The target is DNA-directed RNA polymerase subunit Rpo5 from Methanosarcina barkeri.

Target sequence: MTKFSLLDHESVPKHEIMPEGELKSVLSKYSIEKEQLPKIKVHDPVCKEIGAVVGDVVKITRISQTAGEAEYYRLVIE

Starting nanobody, numbered sequentially along the chain: QVQLQESGGGLVQAGGSLRLSCAASGSATSDMRLGWYRQAPGKEREFVAAINEIGLTDYRDSVKGRFTISRDNAKNTVYLQMNSLKPEDTAVYYCAAEDIGGPSVRYYWGQGTQVTVSS

The predicted pose of the binder on its target:
């Protein structure tokens, strides 16, 4: 029995909560403040799924066979 | 509602340089990954370079060291500096904006600009 096609994962980005140390490194490297990041609401289904809370930063990774990996960051807000 | 306008293409001899520009307009384009793809006649479109909302860059291996992507958030414009051009770089270059704000990735495309590299 095959559950779900793994080919669909290329179009569904991976979401994970950034550890504080990694976040500080990223913000410092690009000379930005956390509040300058694009936002995602805490009630977004993905935040509930991964357990993100207001103030967390979600790292979003899109994997494509033709374009490789792309990383995005979102600040969780109310 | 995202619009992308490319410019800077043209004819250049091998070893030469070109700088492509893409002006982006529309809501939330500063939150998007902006980039360049290219398509030669009879071939599939392929990724060239991209830069995300905080300046992280990615390049196709065959252009690393020769091409440089950058963005100017004040002008909402992305640039592709192409140096040491080769005939195999000949293609239509498309600007793209990648929006991950929804449940799946959404792409917006420009109309393309022709780059021709002669030997």
């Amino acid at each position: 029995m095959t559950k779900f096609s793994l080919l669909d994962h290329e179009s569904v980005p991976k979401h994970e909560i950034m550890p504080e140390g990694e976040l500080k490194s990223v913000l410092s490297k690009y000379s930005i403040e956390k509040e300058q990041l694009p936002k995602i609401k805490v009630h977004d289904p993905v935040c509930k799924e991964i357990g993100a809370v207001v103030g967390d930063v979600v790292k979003i990774t899109r994997i494509s066979q033709t374009a490789g990996e792309a990383e995005y960051y979102r600040l969780v807000i109310e | 509602q995202v619009q992308l306008q490319e410019s800077g293409g043209g004819l250049v001899q091998a070893g030469g340089s070109l700088r492509l520009s893409c002006a982006a307009s529309g809501s939330a384009t500063s939150d998007m990954r902006l980039g360049w793809y290219r398509q030669a006649p009879g071939k599939e479109r392929e990724f060239v370079a991209a830069i995300n909302e905080i300046g992280l860059t990615d390049y196709r291996d065959s252009v690393k060291g020769r091409f440089t992507i950058s963005r100017d958030n004040a002008k909402n414009t992305v640039y592709l500096q192409m140096n040491s051009l080769k005939p195999e770089d000949t293609a239509v270059y498309y600007c793209a904006a990648e929006d991950i704000g929804g449940p799946s990735v959404r792409y917006y495309w420009g109309q393309g600009t022709q780059v021709t590299v002669s030997s």

All structures and binding outcomes here are computational predictions, and none has been measured.

## Step 1: p.Ile54Met

Binder Ile54 lies in CDR2, and its contacts are unknown because the starting design cannot be placed reliably on the target. Is the p.Ile54Met variant predicted to hold onto the target as well as before?

No, it holds on less well in the model. Flexible methionine leaves the placement just as uncertain, so no contact explains the drop. The starting design remains the current lead.

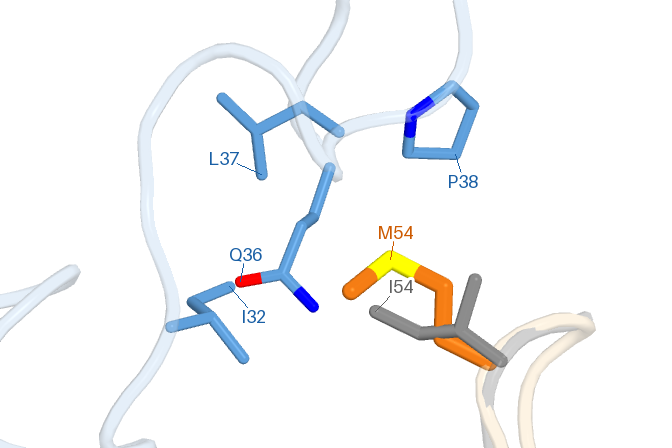
Close-up of p.Ile54Met, with the old binder laid onto the new pose, the old side chain gray, the new one orange, and target Ile32, Gln36, Leu37 and Pro38 blue. Here and below, any dashes link polar atoms that lie close in one sampled model; a bond that most other predictions lack is treated as absent in the text.

## Step 2: p.Asn52Tyr

Binder Asn52, also in CDR2, is a small amide with no dependable partners to list. Is the p.Asn52Tyr variant predicted to be a poorer binder than the current lead?

Yes, it is computed to be poorer, and Asn52 stays. The aromatic replacement yields no trustworthy complex from which to read a cause.

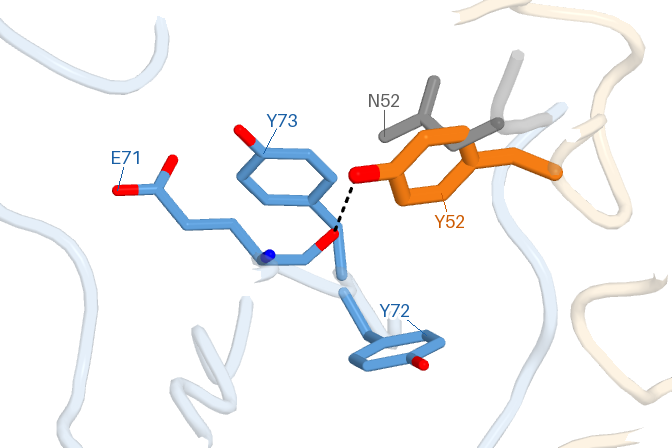
The p.Asn52Tyr substitution with target Glu71, Tyr72 and Tyr73.

## Step 3: p.Val105Ser

Binder Val105 is a hydrophobic CDR3 residue whose contacts are unresolved. If the current lead acquires p.Val105Ser, which way does predicted binding move?

Downward, most likely. Serine is smaller and more polar, but the binding geometry is still too uncertain to say why that matters. Valine is kept.

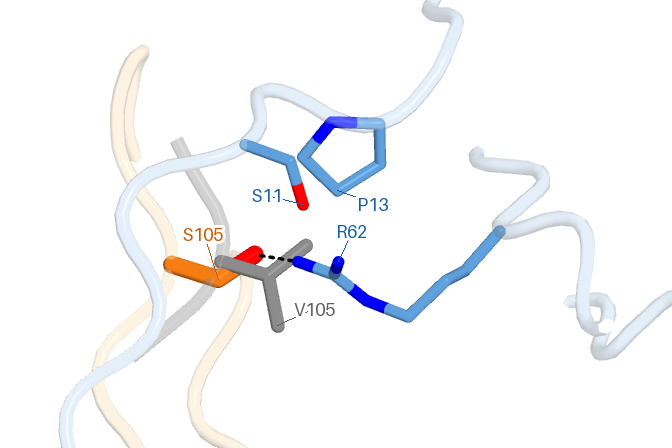
The p.Val105Ser substitution, with the old binder overlaid on the new pose, and target Ser11, Pro13 and Arg62.

## Step 4: p.Glu53Val

Say we engineer p.Glu53Val into the binder's CDR2, removing a negative charge whose partners cannot be assigned. Is the prediction a gain, a loss, or no real change in binding?

A predicted loss, so Glu53 stays. This variant also lacks a settled position on the target, which leaves the reason open.

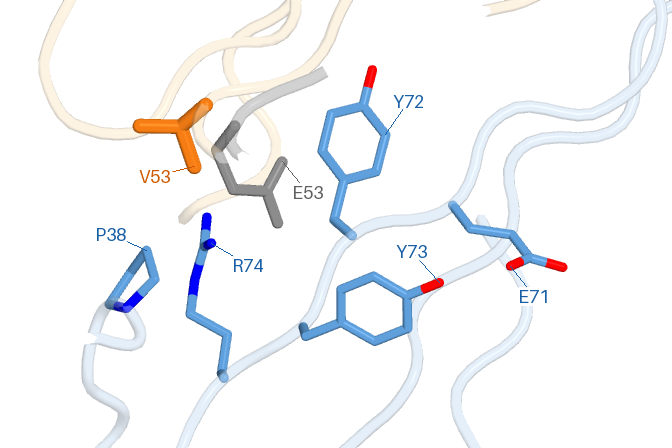
The p.Glu53Val substitution with target Pro38, Glu71, Tyr72, Tyr73 and Arg74.

## Step 5: p.Asp31Trp

Binder Asp31 is a small acidic residue in CDR1, again without reliable contacts. Is the p.Asp31Trp variant expected to gain or lose affinity?

It is expected to lose affinity. The large indole ring produces no convincing fit, and contacts cannot account for the result. The starting design is still the current lead.

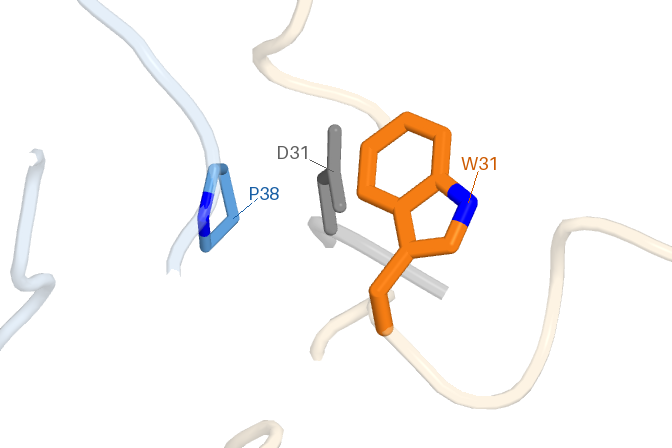
The p.Asp31Trp substitution with target Pro38.

## Step 6: p.Pro103Tyr

Binder Pro103 sits in CDR3, and what it touches is uncertain. Does the modelled p.Pro103Tyr variant still hold onto the target as well as before?

Yes, and it is predicted to hold even better, becoming the current lead. The complex is now defined well enough to read: Tyr103 rests against target Val46 and Glu49 and hydrogen-bonds to Glu49. Tyrosine probably helps by offering reach and a hydrogen-bond donor, both of which proline lacks.

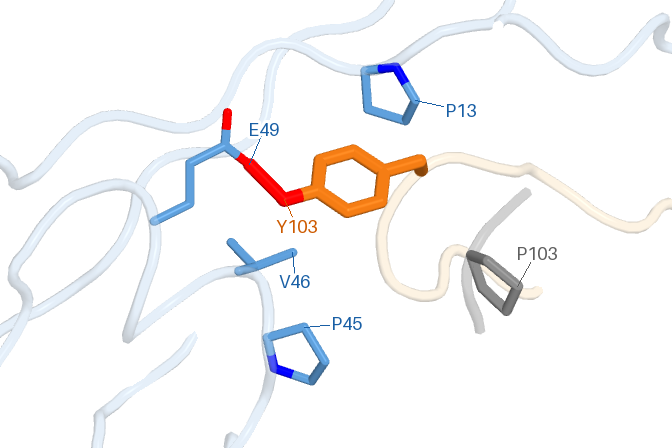
The p.Pro103Tyr substitution with target Pro13, Pro45, Val46 and Glu49.

## Step 7: p.Tyr103Lys

Binder Tyr103 contacts target Val46 and Glu49, with a hydrogen bond to the latter. Is the p.Tyr103Lys variant computed to be a poorer binder than the current lead?

No, it is predicted to be about equivalent. Lys103 forms a salt bridge with target Glu49 and touches Val12. Elsewhere, binder Gln39 meets target Phe4, and binder Glu44 meets target Phe4 and Leu7. A charge pair with Glu49 may substitute for the hydrogen bond, but with no clear advantage, Tyr103 stays.

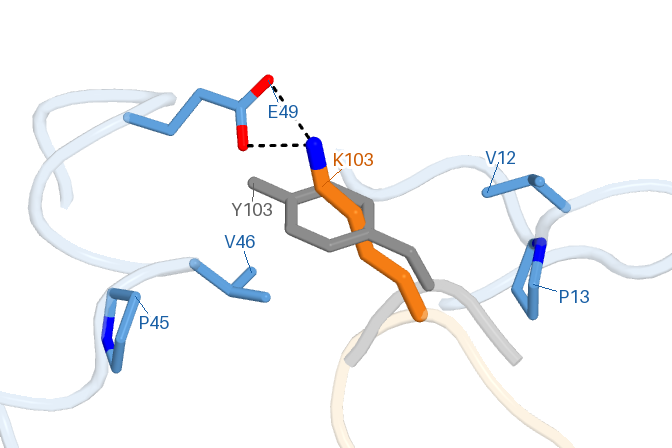
The p.Tyr103Lys substitution with target Val12, Pro13, Pro45, Val46 and Glu49.

## Step 8: p.Leu56Met

Binder Leu56, in CDR2, leans on target Tyr30. Supposing the current lead acquires p.Leu56Met, in which direction does modelled binding move?

Upward, most likely, and the substitution is carried forward. Met56 keeps the contact with target Tyr30 and adds Glu71 and Tyr73. Its longer, unbranched side chain probably adapts to this largely aromatic surface better than branched leucine does.

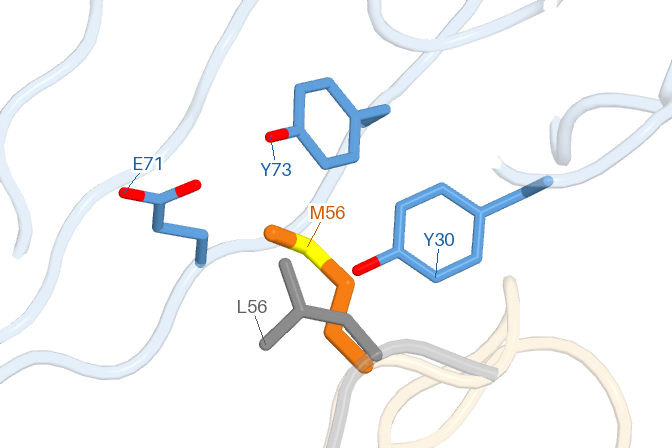
The p.Leu56Met substitution with target Tyr30, Glu71 and Tyr73.

## Step 9: p.Arg33Gln

Binder Arg33, in CDR1, lies against target Ala70 and Tyr72, close to the like charge of target Arg62. Say we introduce p.Arg33Gln: gain, loss, or no real change in predicted binding?

A predicted loss, so Arg33 stays. Gln33 retains only target Tyr72. Binder Tyr37 and Arg45 find new partners, but binder Met56 loses target Glu71, and binder Tyr107 loses its hydrogen bond to target Arg62. These losses seem to outweigh any relief from charge repulsion.

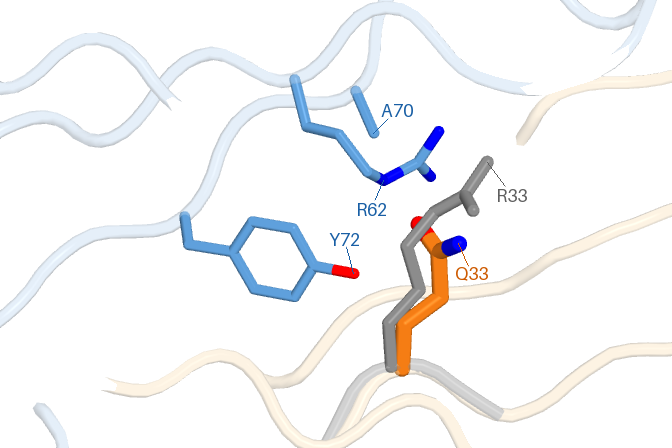
The p.Arg33Gln substitution with target Arg62, Ala70 and Tyr72.

## Step 10: p.Ile100Phe

Binder Ile100, in CDR3, nestles against target Pro13, Ile60 and Tyr72. Should we expect the p.Ile100Phe variant to gain or lose affinity?

It is predicted to lose affinity and is set aside. Phe100 keeps those partners and adds target Arg62. Although other contacts also form, binder Asp31, Glu53 and Met56 lose interactions with target Arg74, Tyr72 and Glu71, respectively. The ring may be too bulky to fit without disturbing the other loops.

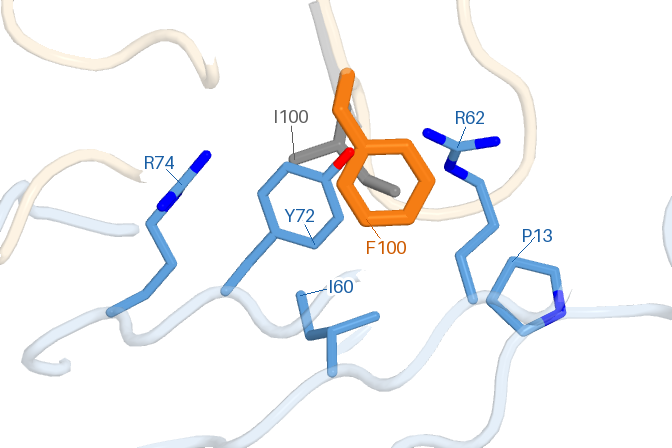
The p.Ile100Phe substitution with target Pro13, Ile60, Arg62, Tyr72 and Arg74.

## Step 11: p.Tyr103Arg

In CDR3, binder Tyr103 still touches target Val46 and hydrogen-bonds to Glu49. Is the p.Tyr103Arg variant predicted to hold onto the target as well as before?

Yes, about as well in the model, and the current lead is unchanged. Arg103 touches target Val46 and forms a salt bridge with Glu49. Some framework contacts appear, while binder Asp31 loses its backbone hydrogen bond to target Arg74. Tyrosine, lysine and arginine all engage Glu49, which suggests that reaching it matters more than having a ring.

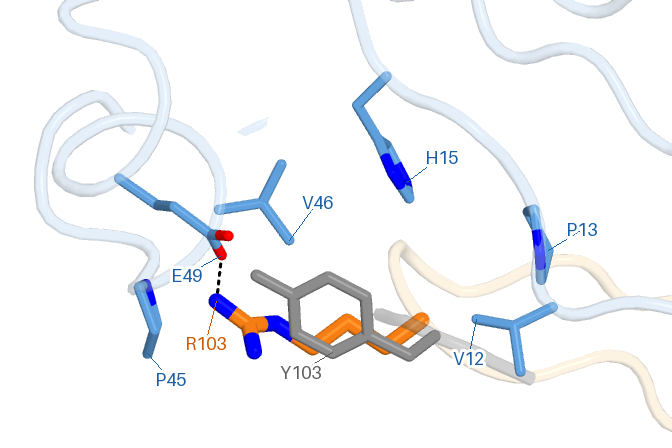
The p.Tyr103Arg substitution with target Val12, Pro13, His15, Pro45, Val46 and Glu49.

## Step 12: p.Ile100Val

Binder Ile100 occupies the patch formed by target Pro13, Ile60 and Tyr72. Is the p.Ile100Val variant, one carbon smaller, predicted to be a poorer binder than the current lead?

No, it is computed to be roughly equivalent, and Ile100 is retained. Valine reaches the same target residues. Elsewhere, a few contacts appear and binder Asp31 loses its backbone bond to target Arg74. This patch apparently accepts a smaller branched side chain more readily than a large ring.

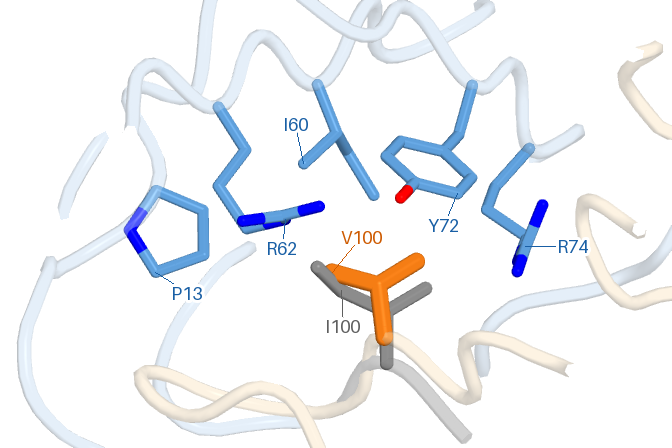
The p.Ile100Val substitution with target Pro13, Ile60, Arg62, Tyr72 and Arg74.

## Step 13: p.Tyr107Asp

Binder Tyr107, in CDR3, hydrogen-bonds to target Arg62. If the current lead takes on p.Tyr107Asp, where does predicted binding go?

Upward, most likely, making this variant the current lead. Asp107 forms a salt bridge with target Arg62, and binder Ile100 gains a backbone hydrogen bond to target Arg74. Arg62 loses contact with binder Val105, but it also no longer lies near the positive charge of binder Arg33. Better charge pairing around Arg62 is the likely benefit.

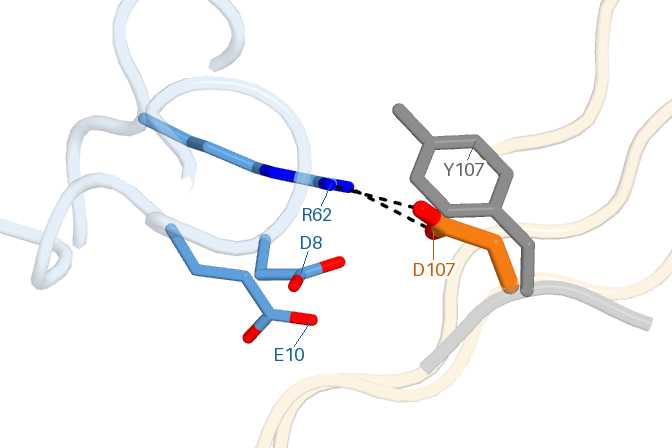
The p.Tyr107Asp substitution with target Asp8, Glu10 and Arg62.

## Step 14: p.Ile54Phe

In the current lead, CDR2 residue Ile54 fits against target Tyr30, Ile32 and Tyr73. Say we build in p.Ile54Phe: is there a gain, a loss, or no real change in computed binding?

A large predicted loss, so Ile54 stays. Phe54 keeps target Ile32 and Tyr73 but trades Tyr30 for Leu37 and Pro38, and the whole binder shifts. Despite new contacts elsewhere, binder Asp31 loses target Pro38 and Arg74, and binder Phe47 loses target Thr66. The rigid ring probably needs more room than this site offers.

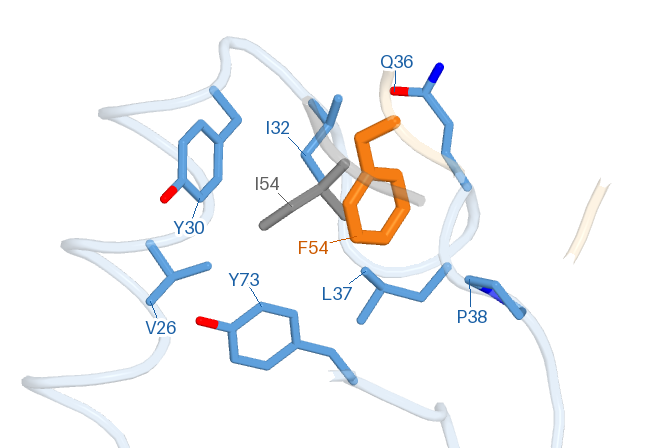
The p.Ile54Phe substitution with target Val26, Tyr30, Ile32, Gln36, Leu37, Pro38 and Tyr73.

## Step 15: p.Asn52Lys

Binder Asn52, in CDR2, now hydrogen-bonds to the backbone of target Glu71. Is the p.Asn52Lys variant likely to gain or lose modelled affinity?

It is predicted to lose a great deal, and Asn52 is kept. Lys52 still bonds to that backbone, but the binder sits differently. Some contacts form, while binder Asp31 loses target Pro38 and Arg74, and binder Arg33 loses target Ala70. Making the same bond with a longer side chain may push neighboring residues out of position.

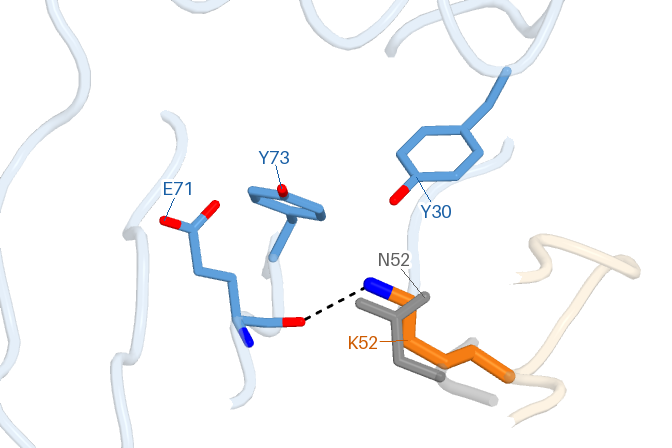
The p.Asn52Lys substitution with target Tyr30, Glu71 and Tyr73.

## Step 16: p.Asp58Asn

Binder Asp58, in CDR2, only grazes target Glu69. Is the p.Asp58Asn variant expected to hold onto the target as well as before?

Yes, and the prediction is better still, so it becomes the current lead. Asn58 makes equally faint contact with Glu69, so the contacts do not explain the gain. Removing a negative charge near the target's glutamate may ease repulsion, which can act without close packing.

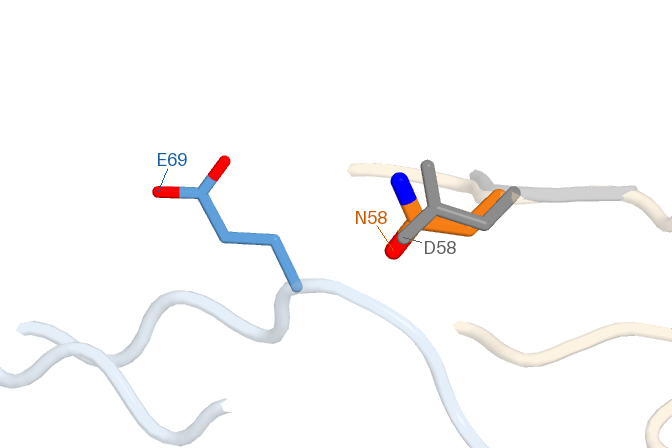
The p.Asp58Asn substitution with target Glu69.

## Step 17: p.Glu53Val

Binder Glu53, in CDR2, now lies against target Pro38 and Tyr72, hydrogen-bonds to the backbone of Tyr73 and forms a salt bridge with Arg74. In this setting, is the p.Glu53Val variant predicted to be a poorer binder than the current lead?

Yes, it is computed to be far poorer, and Glu53 stays. Val53 retains only target Pro38. Binder Asp31, Ile54 and Met56 also lose contacts, although binder Tyr103 gains some. Short, nonpolar valine can supply neither of glutamate's polar interactions, which probably explains much of the drop.

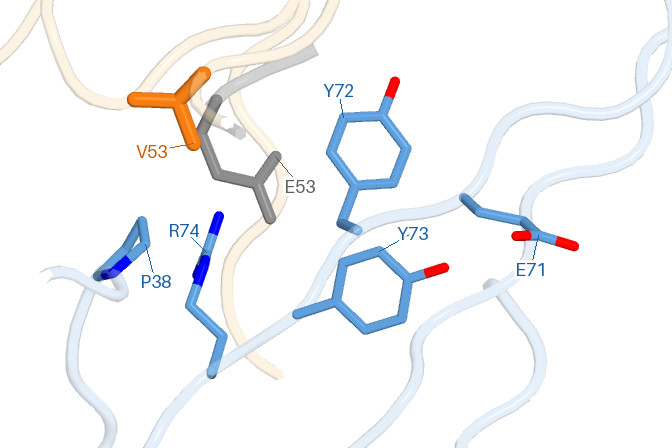
The p.Glu53Val substitution shown with target Pro38, Glu71, Tyr72, Tyr73 and Arg74.

## The resulting design

The best design overall carries p.Leu56Met, p.Asp58Asn, p.Pro103Tyr and p.Tyr107Asp. It is predicted to bind far better than the starting nanobody, and its interface is modelled with moderate confidence.

Final sequence: QVQLQESGGGLVQAGGSLRLSCAASGSATSDMRLGWYRQAPGKEREFVAAINEIGMTNYRDSVKGRFTISRDNAKNTVYLQMNSLKPEDTAVYYCAAEDIGGYSVRDYWGQGTQVTVSS

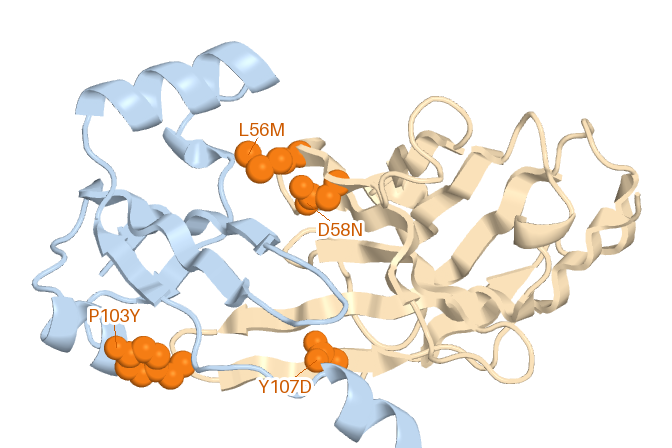
The whole final complex, with the target pale blue, the binder pale orange, and side chains that differ from the start as orange spheres.

## What this target wants from a binder

The predictions favor complementary charges. Binder Glu53 pairs with target Arg74, while binder Asp107 and Glu98 pair with target Arg62, though position 98 is never varied. Near target Glu69, neutral asparagine suits binder position 58 better than aspartate. Position 103 does well with a long side chain that can bond to target Glu49, with tyrosine, lysine and arginine faring about equally.

On the hydrophobic patches, the predictions favor nonaromatic side chains of fitting size. Isoleucine or valine at binder position 100 covers target Pro13, Ile60 and Tyr72, while binder Ile54 and Met56 share target Tyr30 and Tyr73. The models also favor keeping compact binder Asn52 against the backbone of target Glu71, and binder Arg33 against target Ala70 and Tyr72.

The predictions argue against phenylalanine at binder positions 54 and 100, long or bulky residues at 52, glutamine at 33, and trading the acid at 53 for valine. They favor preserving the fit of all three loops, since added contacts often fail to make up for those they displace.